The surface covered by this nanobody was a stretch of strands, bordered by loops and a short piece of helix, with aromatic rings and methionines lying beside polar side chains. It belonged to a DUF3168 domain-containing protein from Staphylococcus. None of these binders was made or assayed, so every structure and outcome is a prediction.

The target sequence: MQSAQFQLFNYIFKQVSALGVPVITMRDYHDDVPYPFVMIQSMTDDEHKATFDSYTGRPSATLHIWGLDDDRGAHDALYMQVHNILSDDIALDGYTLFNAQINTNVSDNDTTEQTLIHTTINVEYDAH

The starting nanobody, numbered sequentially along the chain: DVQLVESGGGLVQPGGSLRLSCAYSGSIYVIFGMDWYRQAPGKERELVAGIRIDDGSGADSTNYADSVKGRFTISRDSAKNTVYLQMNSLKPEDTAVYYCNAFLMSRGKLAKYWGQGTQVTVSS

Predicted structure:
């Protein structure tokens, strides 16, 4: 049986990929990725294994949405789709995740040739 | 131009200590993680330690190869744009070229970058 944290990662990967945008992780990055895309940052995605979040029984994830500033409406629409996915209660194998606590930060302006919109989403769940 | 520069290598006796530094510079929007790898002559490059950098709301997290747990500590000083590898209780088996690696966003491109390496030699 896989951990709730690992199952949450796989769930998010599948649901966000179904939106039709590229989804990447640190481990699976292979090529230049066209905008817009989503990156899932996970404590179990790489050789990084220690996390006190998993210790408390509160599975968590951090996602990044990257887009060009030439279509802010499309960026917002993608954000809303991802937010809806994260907001639902999640039935995993041996766990139910609920009471999603979502924090979002949006920033713009890259330092050089083009402006990027970067949305960071942090989510934590209760589990039973 | 993103650059990673390792320093702090050298010759040390068994049981000694060294601290490696990896200074990063250039047009860096955000760093997601930095790792130390090592490669001994005739061997494959192997992960030694990693740090995941969470600038959202979480604390940094670390991980270590089993062969170095309890002896090596990875840390960072964001004010100095530097990641450190504190190596204690060094053994001849730790002899290798040590490389730092970073996964970061620069100028709209997400990529992994490598330093040129620093030699660590543990010999009596």
């Amino acid at each position: 049986m896989q951990s709730a944290q690992f199952q949450l990662f796989n769930y998010i990967f599948k649901q966000v990929s179904a939106l039709g945008v590229p989804v990447i992780t640190m481990r699976d990055y292979h090529d230049d990725v066209p905008y817009p895309f989503v990156m899932i940052q996970s404590m179990t995605d790489d050789e990084h294994k220690a996390t006190f979040d998993s210790y408390t029984g509160r599975p968590s994830a951090t996602l990044h949405i990257w887009g060009l500033d030439d279509d802010r409406g499309a960026h917002d629409a993608l954000y809303m789709q991802v937010h809806n996915i994260l907001s639902d209660d999640i039935a995993l194998d041996g766990y139910t995740l609920f009471n999603a606590q979502i924090n979002t930060n949006v920033s713009d302006n890259d330092t050089t040739e083009q402006t990027l919109i970067h949305t960071t989403i942090n989510v934590e769940y209760d589990a039973h | 131009d993103v650059q990673l520069v390792e320093s702090g290598g050298g010759l040390v006796q068994p049981g000694g200590s060294l601290r490696l530094s990896c200074a990063y510079s250039g047009s860096i929007y955000v760093i997601f993680g930095m790792d130390w790898y090592r490669q001994a002559p005739g061997k494959e490059r192997e992960l030694v330690a990693g740090i995941r950098i969470d600038d959202g709301s979480g604390a940094d997290s670390t991980n270590y190869a089993d062969s170095v747990k309890g002896r090596f500590t990875i840390s960072r000083d964001s004010a100095k744009n530097t990641v450190y590898l504190q190596m204690n209780s060094l053994k001849p088996e730790d002899t290798a070229v040590y490389y730092c690696n970073a996964f970061l966003m620069s100028r709209g491109k997400l990529a992994k970058y490598w330093g040129q390496g620093t030699q660590v030699t543990v010999s009596s």

At the start, the binder's CDR1 loop rested Tyr29, Val30 and Phe32 against target Met39, His64, Trp66 and His118. In CDR2, the backbone of Ile53 hydrogen-bonded to target Gln41. CDR3 laid Phe103 on target Met26, Tyr29 and Met39, and reached target Trp66 with Met105. All mutations were made in the binder, each variant starting from the running best.

## Positions 32, 56 and 112

The first variant changed phenylalanine 32 to serine, glycine 56 to serine and lysine 112 to glycine, and predicted binding was weaker. Phe32 had lain against target Met39 and His64, Gly56 had grazed target Asn122, and Lys112 had hydrogen-bonded to the backbone of target Met26. The variant could not be placed reliably. Losing the ring may have cost nonpolar contact, but no single mutation could be blamed.

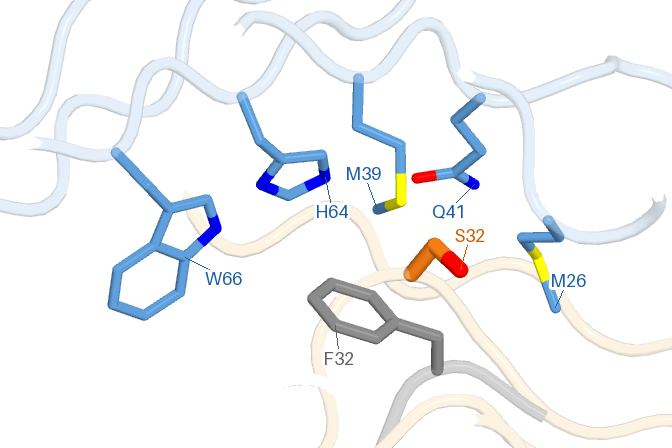
Phenylalanine 32 to serine near target Met39, His64 and Trp66, with the old side chain gray, the new one orange and target residues blue. Dashes in these pictures mark polar contacts in a single prediction; a bond that most other predictions lack is treated as absent in the text.

## Position 112

With lysine 112 to phenylalanine, the nanobody was predicted to bind worse. A phenyl ring cannot donate the hydrogen bond that lysine made to the target's Met26 backbone. No trustworthy binding geometry emerged, so what the ring did instead remained unknown. The starting design stayed the running best.

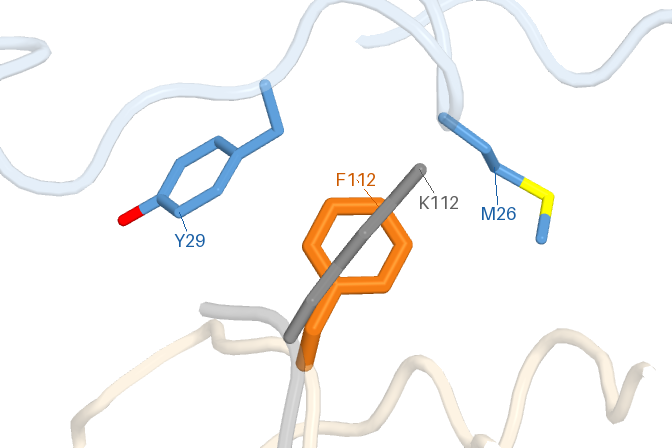
Lysine 112 to phenylalanine, beside target Met26 and Tyr29.

## Positions 32, 33 and 111

Combining phenylalanine 32 to tyrosine, glycine 33 to proline and alanine 111 to methionine gave a variant that came out behind in the prediction. Besides altering the ring on target Met39 and His64, it enlarged residues that had only brushed target Met26 and Tyr29, respectively. Its placement was uncertain, and the effects could not be separated.

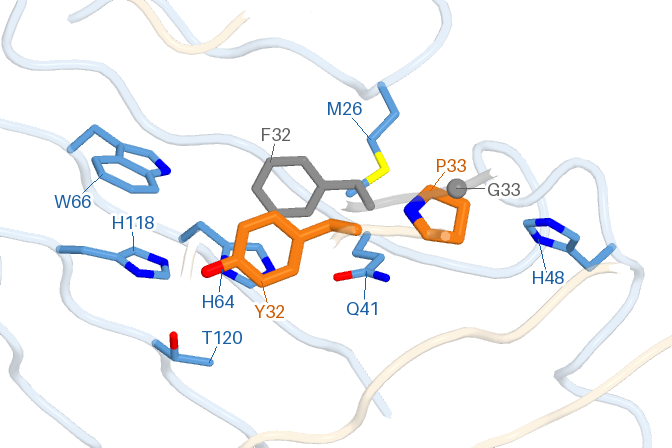
Phenylalanine 32 to tyrosine and glycine 33 to proline, near target Met26, His64 and Trp66.

## Position 52

Arginine 52 to glutamate, in CDR2, made predicted binding stronger. The arginine had scarcely reached target Thr44, whereas the glutamate settled against target Met26, and the whole nanobody shifted. Binder Asp35 gained a salt bridge with target Arg27, while binder Asp54 met target Gln41 and hydrogen-bonded to target Thr62. Exchanging a positive charge for a negative one plausibly eased the approach to Arg27. This variant became the running best.

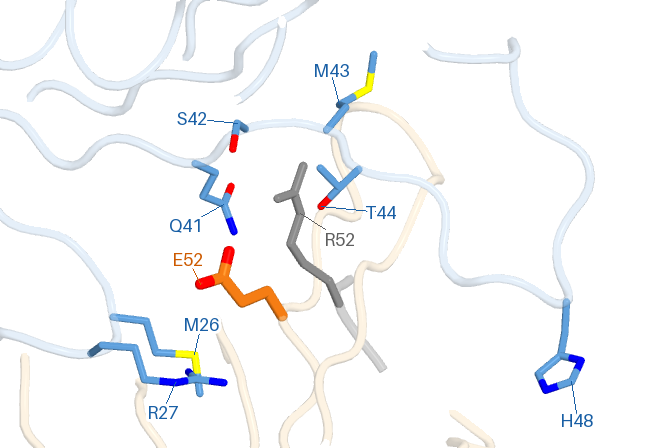
Arginine 52 to glutamate, among target Met26, Arg27, Gln41 and Thr44.

## Position 33

Glycine 33 to proline, now on its own, was far inferior by the score. The glycine had made only glancing contact with target Met26, and the proline variant found no dependable position on the target. Proline restricts the backbone and removes its amide hydrogen, so it may have distorted CDR1 next to Phe32.

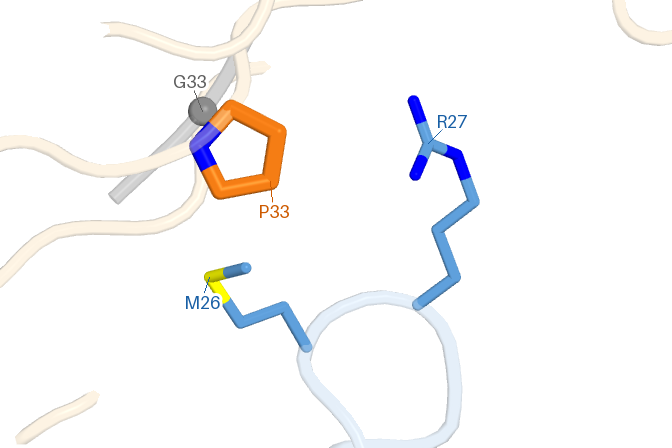
Glycine 33 to proline, next to target Met26 and Arg27.

## Positions 57 and 112

The variant carrying serine 57 to glycine and lysine 112 to leucine was expected to be a much weaker binder. Ser57 had rested on target Met43, and Lys112 had kept its bond to the target's Met26 backbone. Glycine can loosen a loop and leucine cannot supply that bond, but without a credible model of the complex, the cause stayed open.

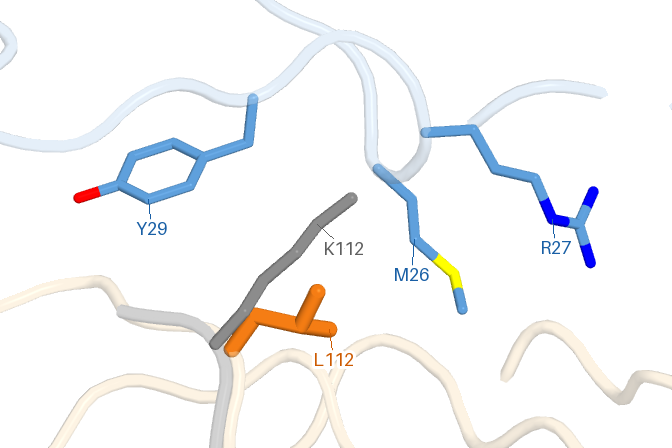
Lysine 112 to leucine, near target Met26, Arg27 and Tyr29.

## Position 108

Changing glycine 108 to lysine, in CDR3, weakened predicted binding. The glycine's backbone had hydrogen-bonded to target Tyr35, which the lysine merely grazed. The nanobody moved and picked up other contacts, but binder Phe32 left target His64 and Trp66, and binder Tyr29 lost its bond to target His118. Glycine probably allowed a loop shape that lysine could not easily adopt. The Glu52 design remained the running best.

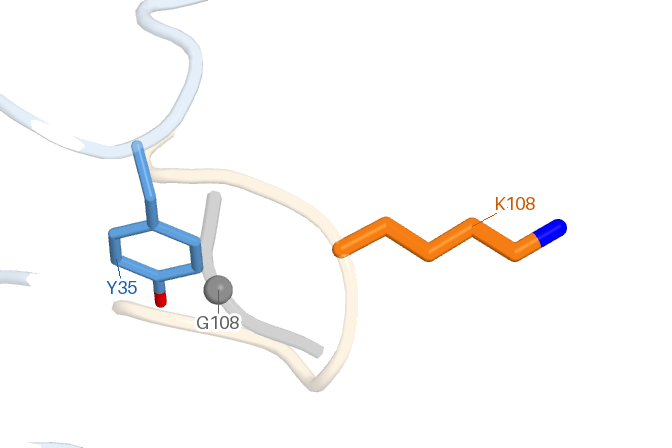
Glycine 108 to lysine beside target Tyr35, with the old binder laid onto the new pose.

## Positions 103 and 107

Phenylalanine 103 to methionine, together with arginine 107 to threonine, came out behind in the prediction. Methionine touched the same target residues as the ring had: Met26, Tyr29 and Met39. Position 107 traded a faint contact with target Thr112 for one with Thr111, and binder Asp54 came off target Gln41. A flexible chain may fill that nonpolar patch less well than a flat ring, although either mutation could have been responsible.

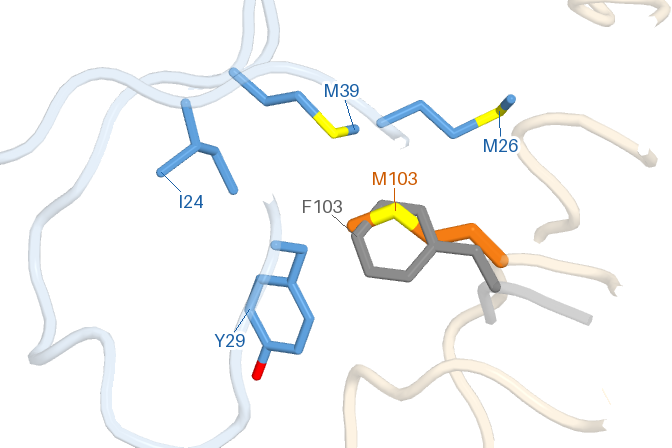
Phenylalanine 103 to methionine, against target Met26, Tyr29 and Met39.

## Positions 32, 33 and 53

After phenylalanine 32 to arginine, glycine 33 to lysine and isoleucine 53 to methionine, predicted binding was much weaker. Phe32 had by now covered target Met39, His64 and Trp66, Gly33 had skimmed target Met26, and the Ile53 backbone had bonded to target Gln41. No convincing arrangement was found for the variant. Positive charges may have been a poor match for a largely nonpolar surface near target Arg27, though none of these mutations was tested alone.

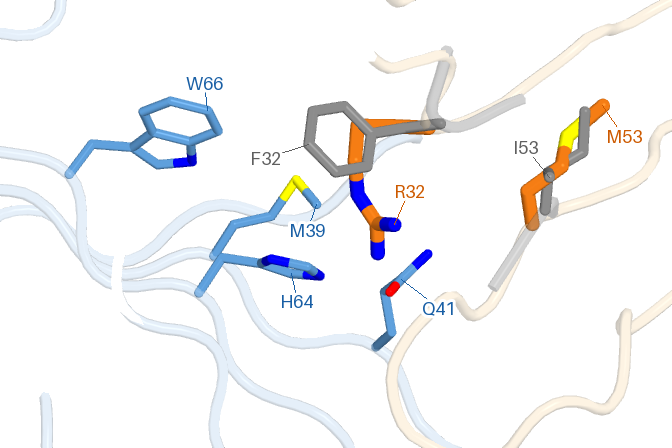
Phenylalanine 32 to arginine and isoleucine 53 to methionine near target Met39, Gln41, His64 and Trp66, with the variant laid onto the earlier design's pose.

## Positions 105 and 112

Methionine 105 to leucine was paired with lysine 112 to phenylalanine, and the result was predicted to bind better. Met105 had pressed on target Trp66 and Leu116, while leucine only brushed Leu116. Phe112 gave up the bond to the target's Met26 backbone and lay against target Arg27 and Tyr29, side chains well suited to meeting an aromatic ring. Binder Glu52 gained a hydrogen bond to target Ser42, and binder Phe32 exchanged target Met39 for His118.

Phe112 alone had fared worse in the starting design, so its value apparently depended on Leu105, on the shift that came with Glu52, or on both. The two mutations were carried forward.

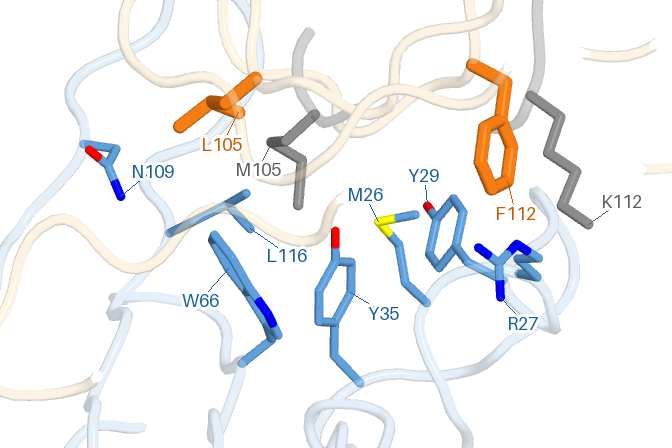
Lysine 112 to phenylalanine and methionine 105 to leucine, with target Arg27, Tyr29, Trp66 and Leu116.

## Asp54 and glutamate

Aspartate 54 to glutamate, in CDR2, was inferior by the score. The hydrogen bond to target Thr62 survived, but binder Ala59 and Ser61 lost hold of target Gln41, and binder Asn63 swapped a bond to the target's Met43 backbone for one to Arg27. The extra methylene may have displaced the loop in keeping the acid on Thr62. Aspartate was retained.

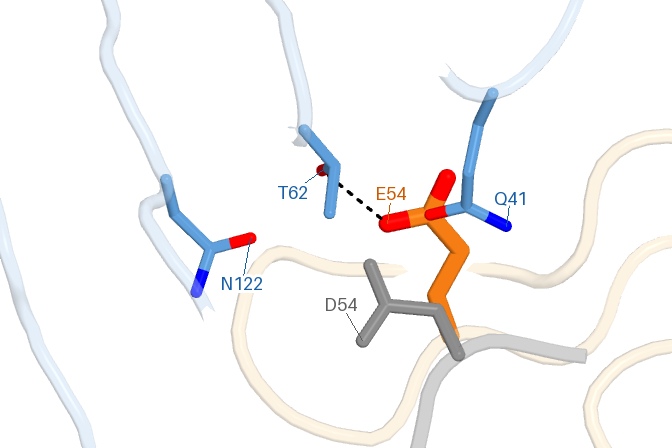
Aspartate 54 to glutamate, near target Gln41, Thr62 and Asn122.

## Asp54 and asparagine

With aspartate 54 to asparagine, the nanobody was expected to be a stronger binder. Asparagine kept the hydrogen bond to target Thr62 and added one to target Asn122, while binder Tyr29 gained contact with target Asn109. An amide of aspartate's length can both donate and accept hydrogen bonds, which likely suited these neutral polar partners. Asn54 joined the running best.

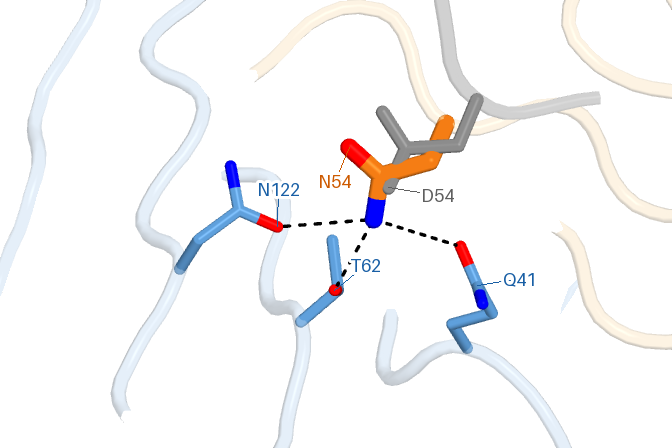
Aspartate 54 to asparagine, near target Gln41, Thr62 and Asn122.

## Positions 31, 33 and 56

Isoleucine 31 to leucine, glycine 33 to leucine and glycine 56 to alanine together came out ahead in the prediction. Position 31 made no lasting target contact before or after. Leu33 lay against target Met26 and Arg27, where glycine had hardly reached Met26, and Ala56 lightly touched target Thr62 and Thr120 as well as Asn122. Binder Phe32 also gained Met26, and binder Asn54 nestled against target Gln41 and Thr62.

Leucine plausibly filled an empty space without proline's backbone constraint or lysine's charge, although its contribution was not isolated. All three mutations were kept.

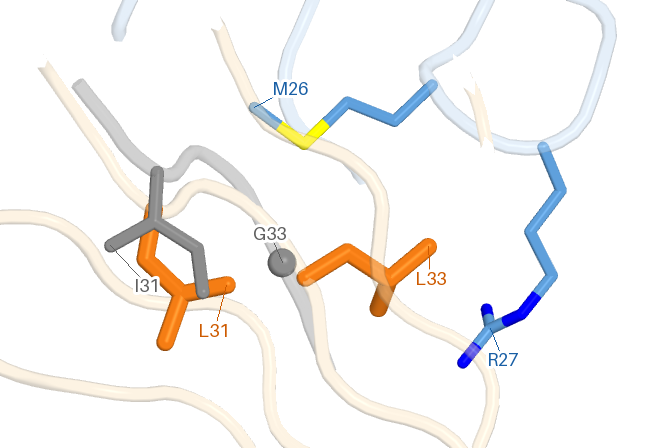
Glycine 33 to leucine and isoleucine 31 to leucine, with target Met26 and Arg27.

## Position 107

Arginine 107 to histidine left predicted binding weaker. Arg107 had formed a backbone-to-backbone hydrogen bond with target Thr112, whereas histidine only skimmed target Asp110 and Thr111. Binder Gly108 also lost its bond to Thr112, and binder Tyr29 its bond to the Asp110 backbone. Since these bonds did not involve the arginine side chain, the mutation probably acted by repositioning the CDR3 tip. The running best was unchanged.

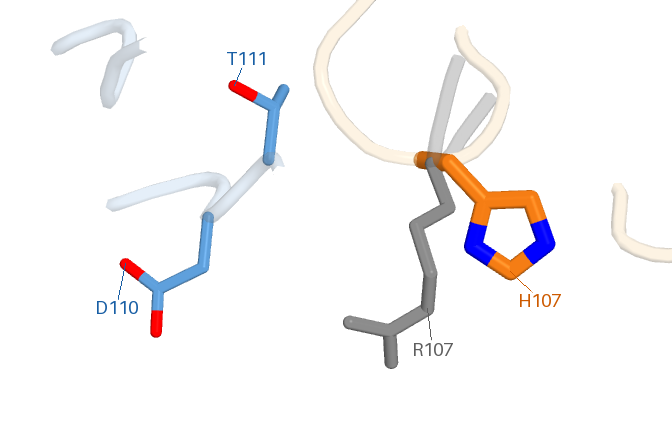
Arginine 107 to histidine, beside target Asp110 and Thr111.

## Position 103

For phenylalanine 103 to tryptophan, the prediction was much weaker binding. The larger ring still met target Met26, Tyr29 and Met39, and binder Leu47 gained contact with target Arg27. However, binder Phe32 lost target His64, and binder Glu52 lost its bond to target Ser42. The added bulk may have pushed neighboring loops out of place, though these contacts only partly explained so large a drop.

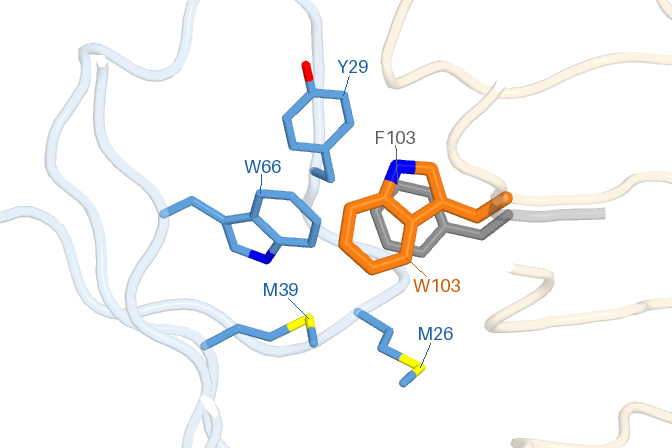
Phenylalanine 103 to tryptophan, among target Met26, Tyr29, Met39 and Trp66.

## What the target wanted

The best design overall carried Leu31, Leu33, Glu52, Asn54, Ala56, Leu105 and Phe112. It was predicted to bind far better than the start, with a confidently modelled interface.

Its sequence: DVQLVESGGGLVQPGGSLRLSCAYSGSIYVLFLMDWYRQAPGKERELVAGIEINDASGADSTNYADSVKGRFTISRDSAKNTVYLQMNSLKPEDTAVYYCNAFLLSRGKLAFYWGQGTQVTVSS

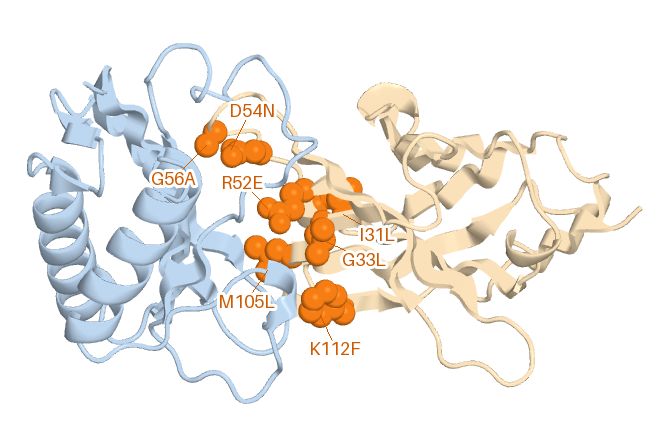
The whole final complex, with the target pale blue, the binder pale orange and the side chains that differ from the start as orange spheres.

The predictions favored nonpolar side chains at the center. Binder Phe103 covered target Met26, Tyr29 and Met39, and binder Phe32 covered target Met26, His64, Trp66 and His118. Around them, binder Leu33 met target Met26 and Arg27, Leu105 and Leu110 met target Trp66, and Phe112 met target Arg27 and Tyr29. The support for Leu33, Leu105 and Phe112 came only from combinations.

At the polar edge, they favored glutamate at binder position 52, bonded to target Ser42, and a short neutral amide at 54, bonded to target Thr62. Binder Asp35 supplied the countercharge for target Arg27. At the CDR3 tip, Arg107 and Gly108 were best left to make their backbone bonds to target Thr112.

The changes to avoid, by the same predictions, were proline at binder position 33, a longer acid at 54, histidine at 107, lysine at 108 and a larger ring at 103. Every variant that replaced Phe32 also fell behind, though always with other mutations present, and added positive charge near target Met26 and Arg27 looked unpromising.